The target, an MPN domain-containing protein from Gammaproteobacteria (possibly one domain of it): MAFTSTQAARDWLKLKMAGLEREEFIVLYLNQQNQLIAHETLFTGTINSTEVHPREVVKRALYFNAAAVIIAHNHPSGDPTPSQADKTITLRLMQALALVDIHLLDHLVVGGMEIVSFAERGWL

The starting binder, a 118-residue nanobody: QVQLQESGGGLVQAGGSLRLSCAASAALSEFDAMGWYRQAPGKERAAAAAANSDGRTKAADSVKGRFTISRDNAKNTVYLQMNSLKPEDTAVYYCAAIPEYSSQPLYWGQGTQVTVSS

The site centred on a helical stretch of the target, where hydrophobic W12 and L15 lay among charged D11, K14 and K16, with E21, G112 and M113 in nearby loops. The binder met this stretch with CDR1 residues D32 and A33, CDR3 residues I98, P105 and L106, and framework residues Y37, A47 and W108. Its CDR2 residues R56 and K58 reached the loops, as did framework A47 and A60.

Numbering is sequential along each chain and follows no antibody scheme. Each trial started from the best design so far, called the parent. All structures and binding effects came from computation rather than measurement.

In trial 1, the M34->V variant was predicted to perform on par with the parent, which was retained. Methionine and valine at this CDR1 position both only grazed target L15, so the interface apparently had little to gain or lose.

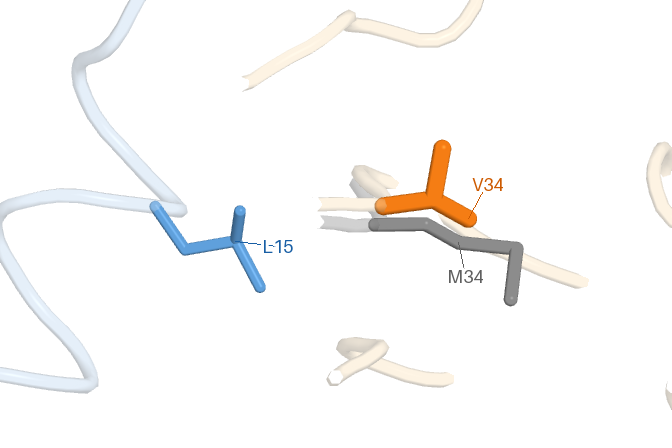
Binder change M34->V beside target L15, with the old side chain gray, the new one orange and the target blue. Only one of the repeated predictions is pictured each time, with dashes for its possible hydrogen bonds; the description keeps to bonds found in a majority of the models.

Predicted binding after L106->V, in trial 2, was far weaker. The CDR3 leucine had rested against target D11 and W12, and the variant could not be placed reliably. Valine is shorter and branches closer to the backbone, so it probably could not fill the same space.

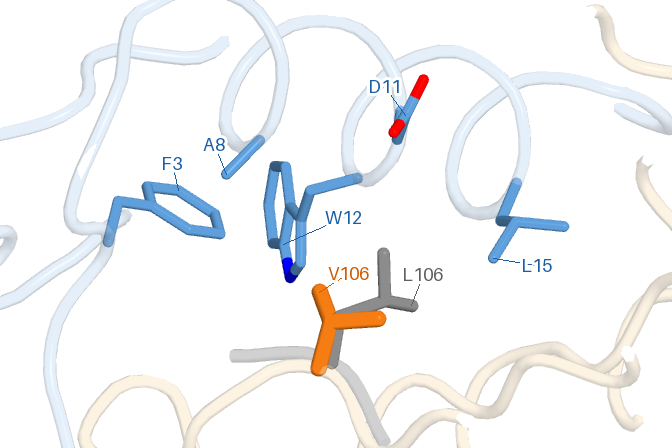
Binder change L106->V with target F3, A8, D11, W12 and L15.

When trial 3 made G35->S/N52->K, modelled affinity fell sharply. Binder G35 in CDR1 had lightly touched target L15, and binder N52 in CDR2 had brushed target A18 and G19. No dependable pose emerged. Either larger side chain might have crowded the interface, but their effects were not separated.

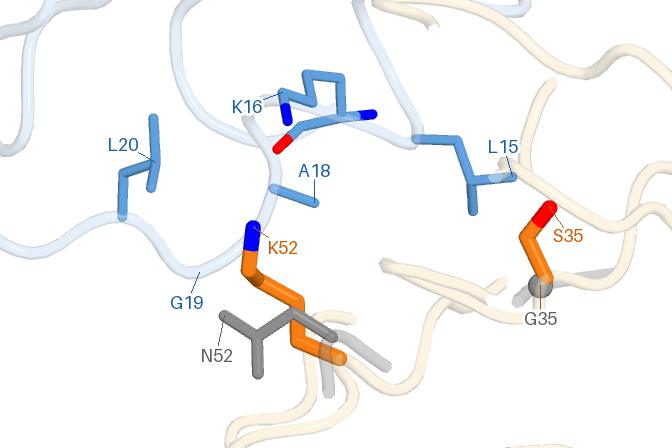
Binder changes G35->S/N52->K laid onto the parent's pose, with target L15, K16, A18, G19 and L20.

Introducing R56->H in trial 4 left predicted binding about the same, and the parent stayed. In CDR2, histidine replaced arginine's salt bridge to target E21 with a hydrogen bond and added contact with target G19, while binder K58 lost contact with target M113. These gains and losses may have cancelled.

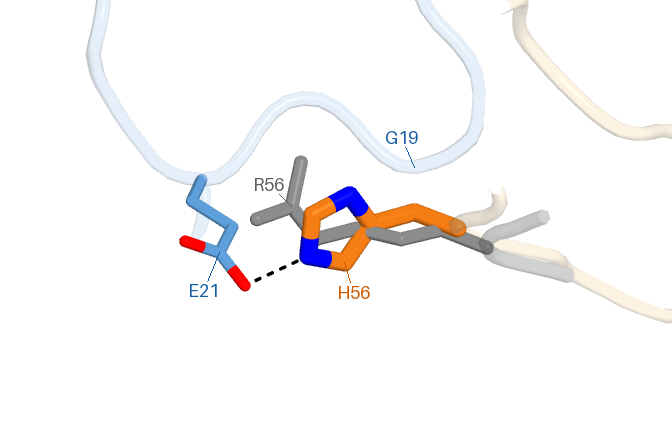
Binder change R56->H beside target G19 and E21.

The Q104->L variant of trial 5 was predicted to outperform the parent and replaced it. The CDR3 glutamine had made no steady contact, whereas leucine lightly touched target M1 and W12. A nonpolar side chain plausibly suited those neighbours, although the contacts were slight and binder P105 lost its backbone hydrogen bond to target W12.

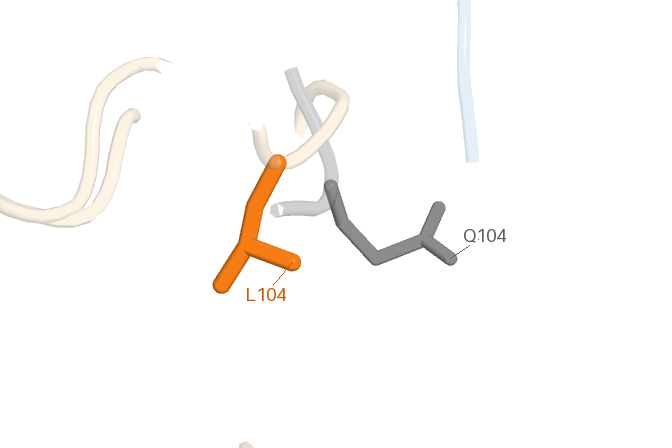
Binder change Q104->L, with no target residue close enough to be drawn.

Computed binding after I98->P, in trial 6, was weaker. The CDR3 isoleucine had spanned target W12, L15 and K16, but proline kept only K16. Losing the hydrophobic pair likely cost more than binder K58 recovered through a new contact with target G19.

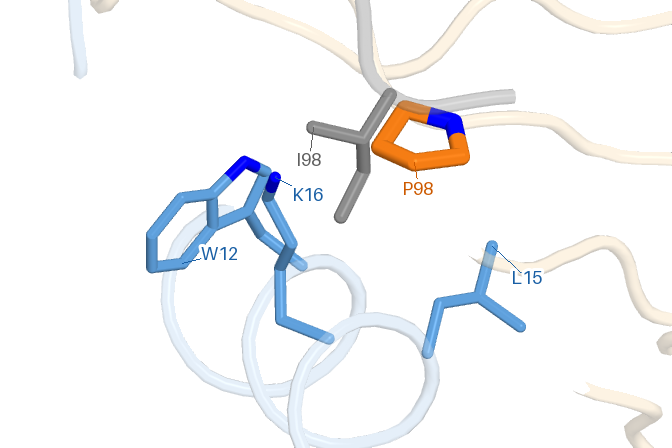
Binder change I98->P with target W12, L15 and K16.

With S102->F in trial 7, predicted affinity dropped steeply. The CDR3 serine had just reached H39, on a target strand, and the variant had no convincing placement. An aromatic ring may have been too bulky for this edge of the site.

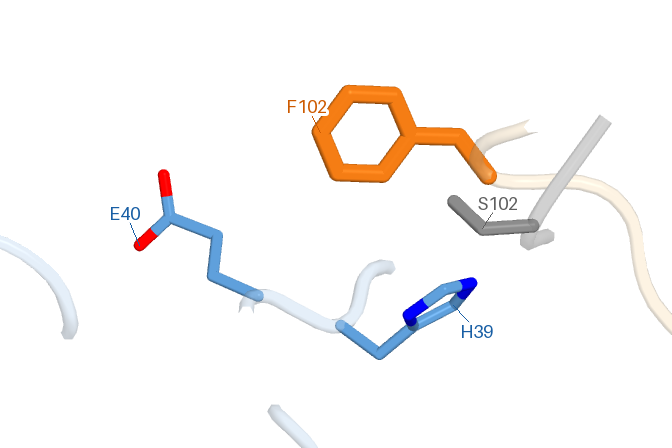
Binder change S102->F near target H39 and E40.

Introducing A33->G in trial 8 lowered predicted binding. Removing the CDR1 methyl group reduced packing against target L15 to a glancing touch, which probably explained the loss. Binder A47 also lost contact with target M113, although binder N52 gained a hydrogen bond to the backbone of target A18.

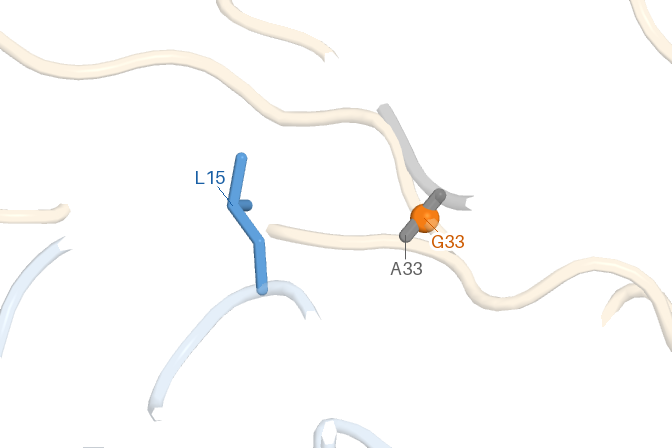
Binder change A33->G beside target L15.

In trial 9, the L28->I/S102->P variant performed better than the parent in the predictions, and both changes were carried forward. Neither residue at CDR1 position 28 made steady contact, and proline gave up serine's faint touch on target H39. The contacts did not explain the gain. Proline may have stiffened CDR3, but neither change was tested alone.

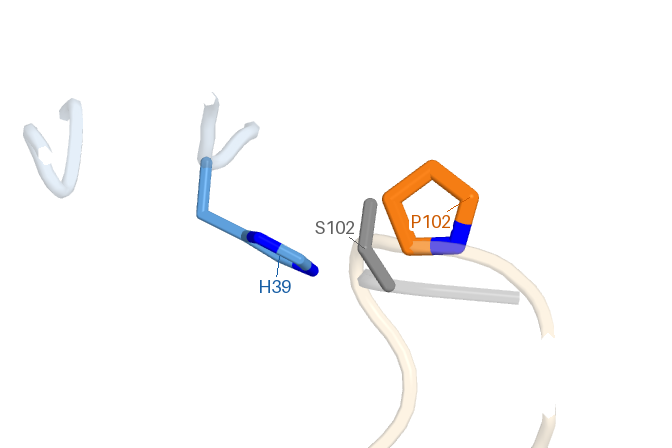
Binder change S102->P near target H39.

Modelled binding after S103->A/L106->T, in trial 10, was far weaker. In CDR3, position 103 traded a light touch on target H39 for equally light ones on M1 and I37. Threonine at 106 only skimmed target M1 and W12, where leucine had sat firmly against D11 and W12. That lost packing echoed trial 2, though the alanine may also have contributed.

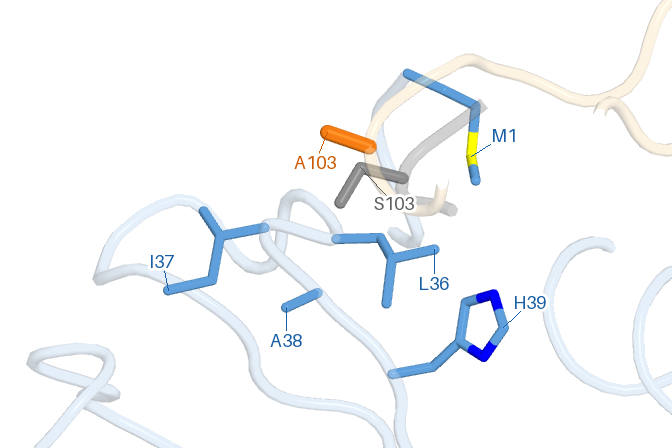
Binder change S103->A with target M1, L36, I37, A38 and H39.

When trial 11 made L106->Y, expected affinity fell a long way. Leucine's fit against target D11 and W12 gave way to an uncertain pose. Since both smaller valine and larger tyrosine fared badly, the position seemed to need leucine's particular size and shape.

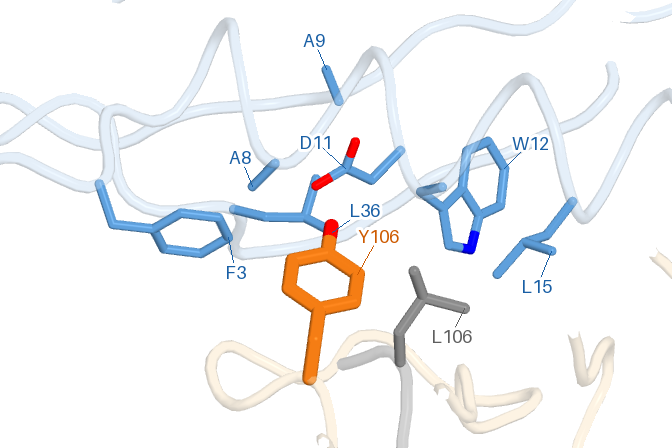
Binder change L106->Y among target residues including D11, W12, L15 and L36.

Introducing I98->W/P102->S in trial 12 greatly lowered predicted binding. Binder I98 had covered target W12, L15 and K16, while binder P102 had no steady partner. The variant could not be positioned with confidence. Tryptophan may have overfilled the space against the helix, but removing the proline could also have mattered.

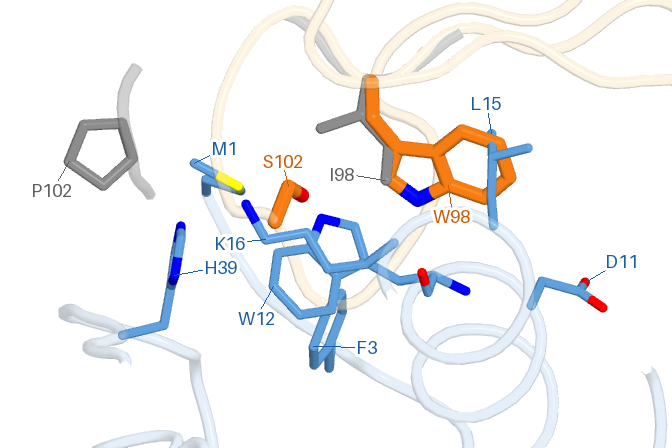
Binder changes I98->W/P102->S laid onto the parent's pose, with target residues including W12, L15, K16 and H39.

The D32->P/K58->G variant of trial 13 was computed to be on par with the parent and was not kept. Proline gave up the salt bridge to target K16, and glycine only grazed target A18, G19 and M113, where lysine had leaned on A18 and M113.

The pose also shifted. Binder Y37 hydrogen-bonded to the side chain of target D11 instead of its backbone, binder A50 met target L15, and the backbone of binder P99 hydrogen-bonded to target W12. Binder L106 and W108 lost their packing against target W12 and D11, respectively. The new contacts may have offset the losses.

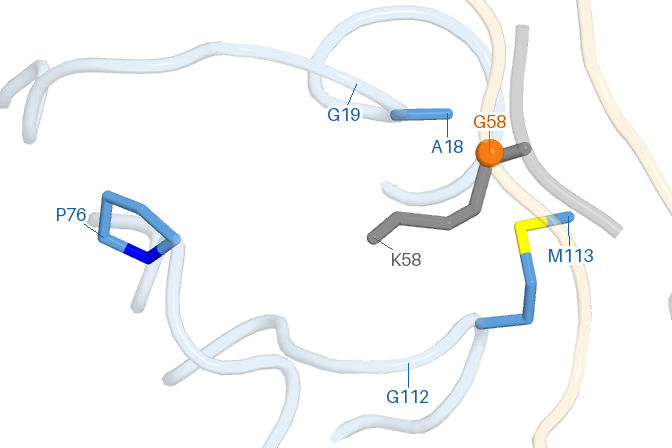
Binder change K58->G with target A18, G19, P76, G112 and M113.

Predicted binding after K58->V, in trial 14, was stronger, and this variant became the parent. Valine kept lysine's contacts with target A18 and M113 and added G112, while binder N52 gained a hydrogen bond to the backbone of target A18. A compact hydrophobic side chain probably fitted these uncharged loop residues better than a long, charged one.

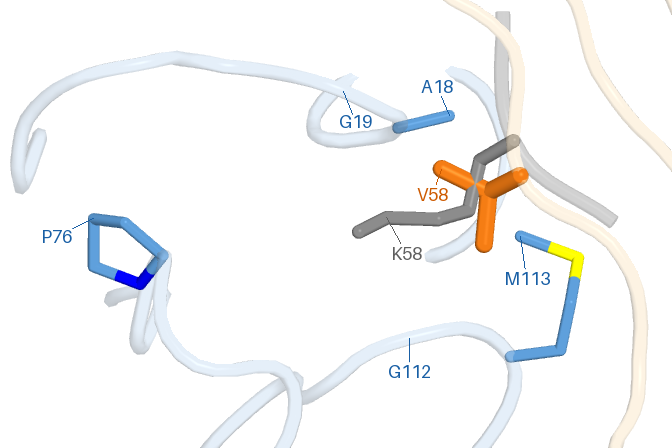
Binder change K58->V with target A18, G19, P76, G112 and M113.

With R56->K/E100->L in trial 15, modelled affinity was roughly preserved, and the parent stayed. Lysine kept arginine's contacts with target G19 and E21, including the salt bridge, and CDR3 position 100 still had no steady partner. Binder N52 lost its hydrogen bond to the backbone of target G19, and binder P105 its contact with target M1, at no evident net cost.

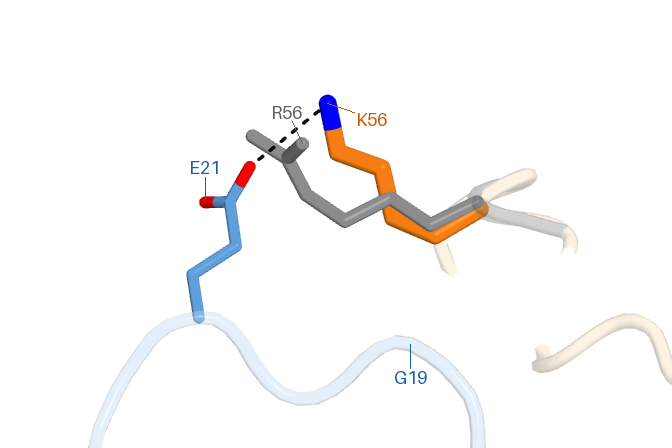
Binder change R56->K beside target G19 and E21.

Introducing A50->Y/N52->D in trial 16 sharply lowered computed binding. In CDR2, A50 had nestled against target M113, and N52 had hydrogen-bonded to the backbone of target A18 and G19. No reliable pose remained. Tyrosine may have been too large, and aspartate lacks asparagine's hydrogen-bond donor, so either could have been responsible.

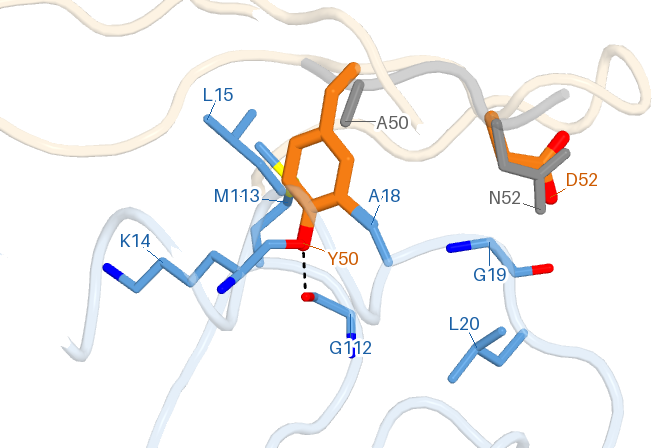
Binder changes A50->Y/N52->D with target residues including L15, A18, G19 and M113.

In trial 17, the D54->N variant was predicted to perform much like the parent and was not adopted. Neither residue at this CDR2 position steadily contacted the target, which likely explained why removing the charge mattered little.

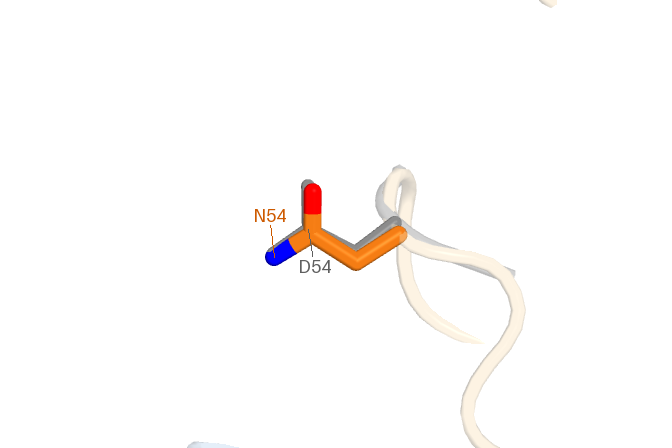
Binder change D54->N, with no target residue close enough to be drawn.

Expected binding after N52->V/L104->Q, in trial 18, was far weaker. In the parent, binder N52 bonded to the backbone of target A18 and G19, and binder L104 by then lay against target W12, L36 and H39. The variant had no trustworthy pose. Valine cannot form side-chain hydrogen bonds and glutamine undid the change from trial 5, so both may have contributed.

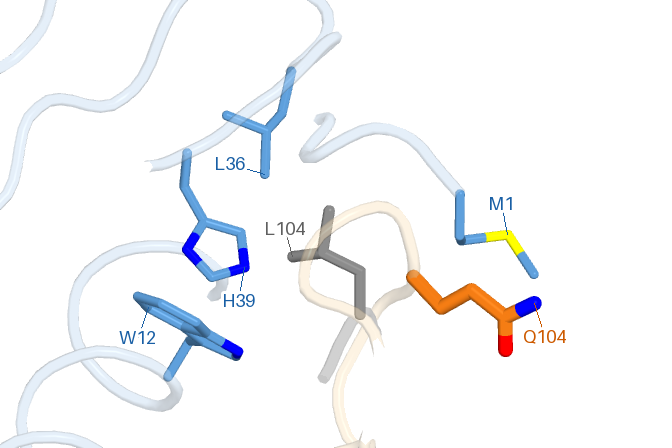
Binder change L104->Q laid onto the parent's pose, with target M1, W12, L36 and H39.

The best design came from trial 14 and carried L28->I/K58->V/S102->P/Q104->L. It was predicted to bind far better than the start, with a confidently modelled interface.

Its sequence: QVQLQESGGGLVQAGGSLRLSCAASAAISEFDAMGWYRQAPGKERAAAAAANSDGRTVAADSVKGRFTISRDNAKNTVYLQMNSLKPEDTAVYYCAAIPEYPSLPLYWGQGTQVTVSS

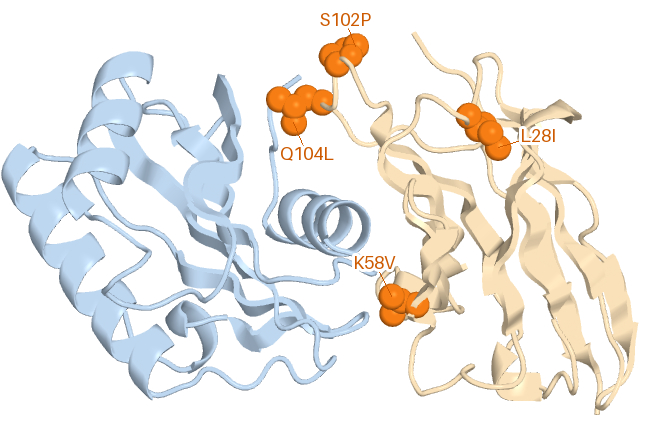
The whole final complex, with the target pale blue, the binder pale orange and the side chains that differ from the start as orange spheres.

Overall, the predictions favored closely fitted aliphatic side chains over target W12 and L15: alanine at binder position 33, isoleucine at 98, and leucine at 104 and 106. Around that core, binder Y37 and W108 held target D11, binder D32 paired with target K16, and binder S103 hydrogen-bonded to target W12 and H39, though none of these four was changed alone.

At the target loops, the predictions favored valine at binder position 58, against target A18, G112 and M113. The best design also kept binder alanines 47, 50 and 60 against target M113, and binder N52 against the backbone of target A18 and G19. Binder position 56 accepted arginine, histidine or, in a paired change, lysine, each a polar partner for target E21.

The changes to avoid were shrinking binder A33, putting proline at 98, replacing L106 and placing phenylalanine at 102. Aromatic residues at binder positions 50 and 98, serine at 35 and replacements for N52 also accompanied large predicted losses, but only in paired changes, so their individual costs remained uncertain.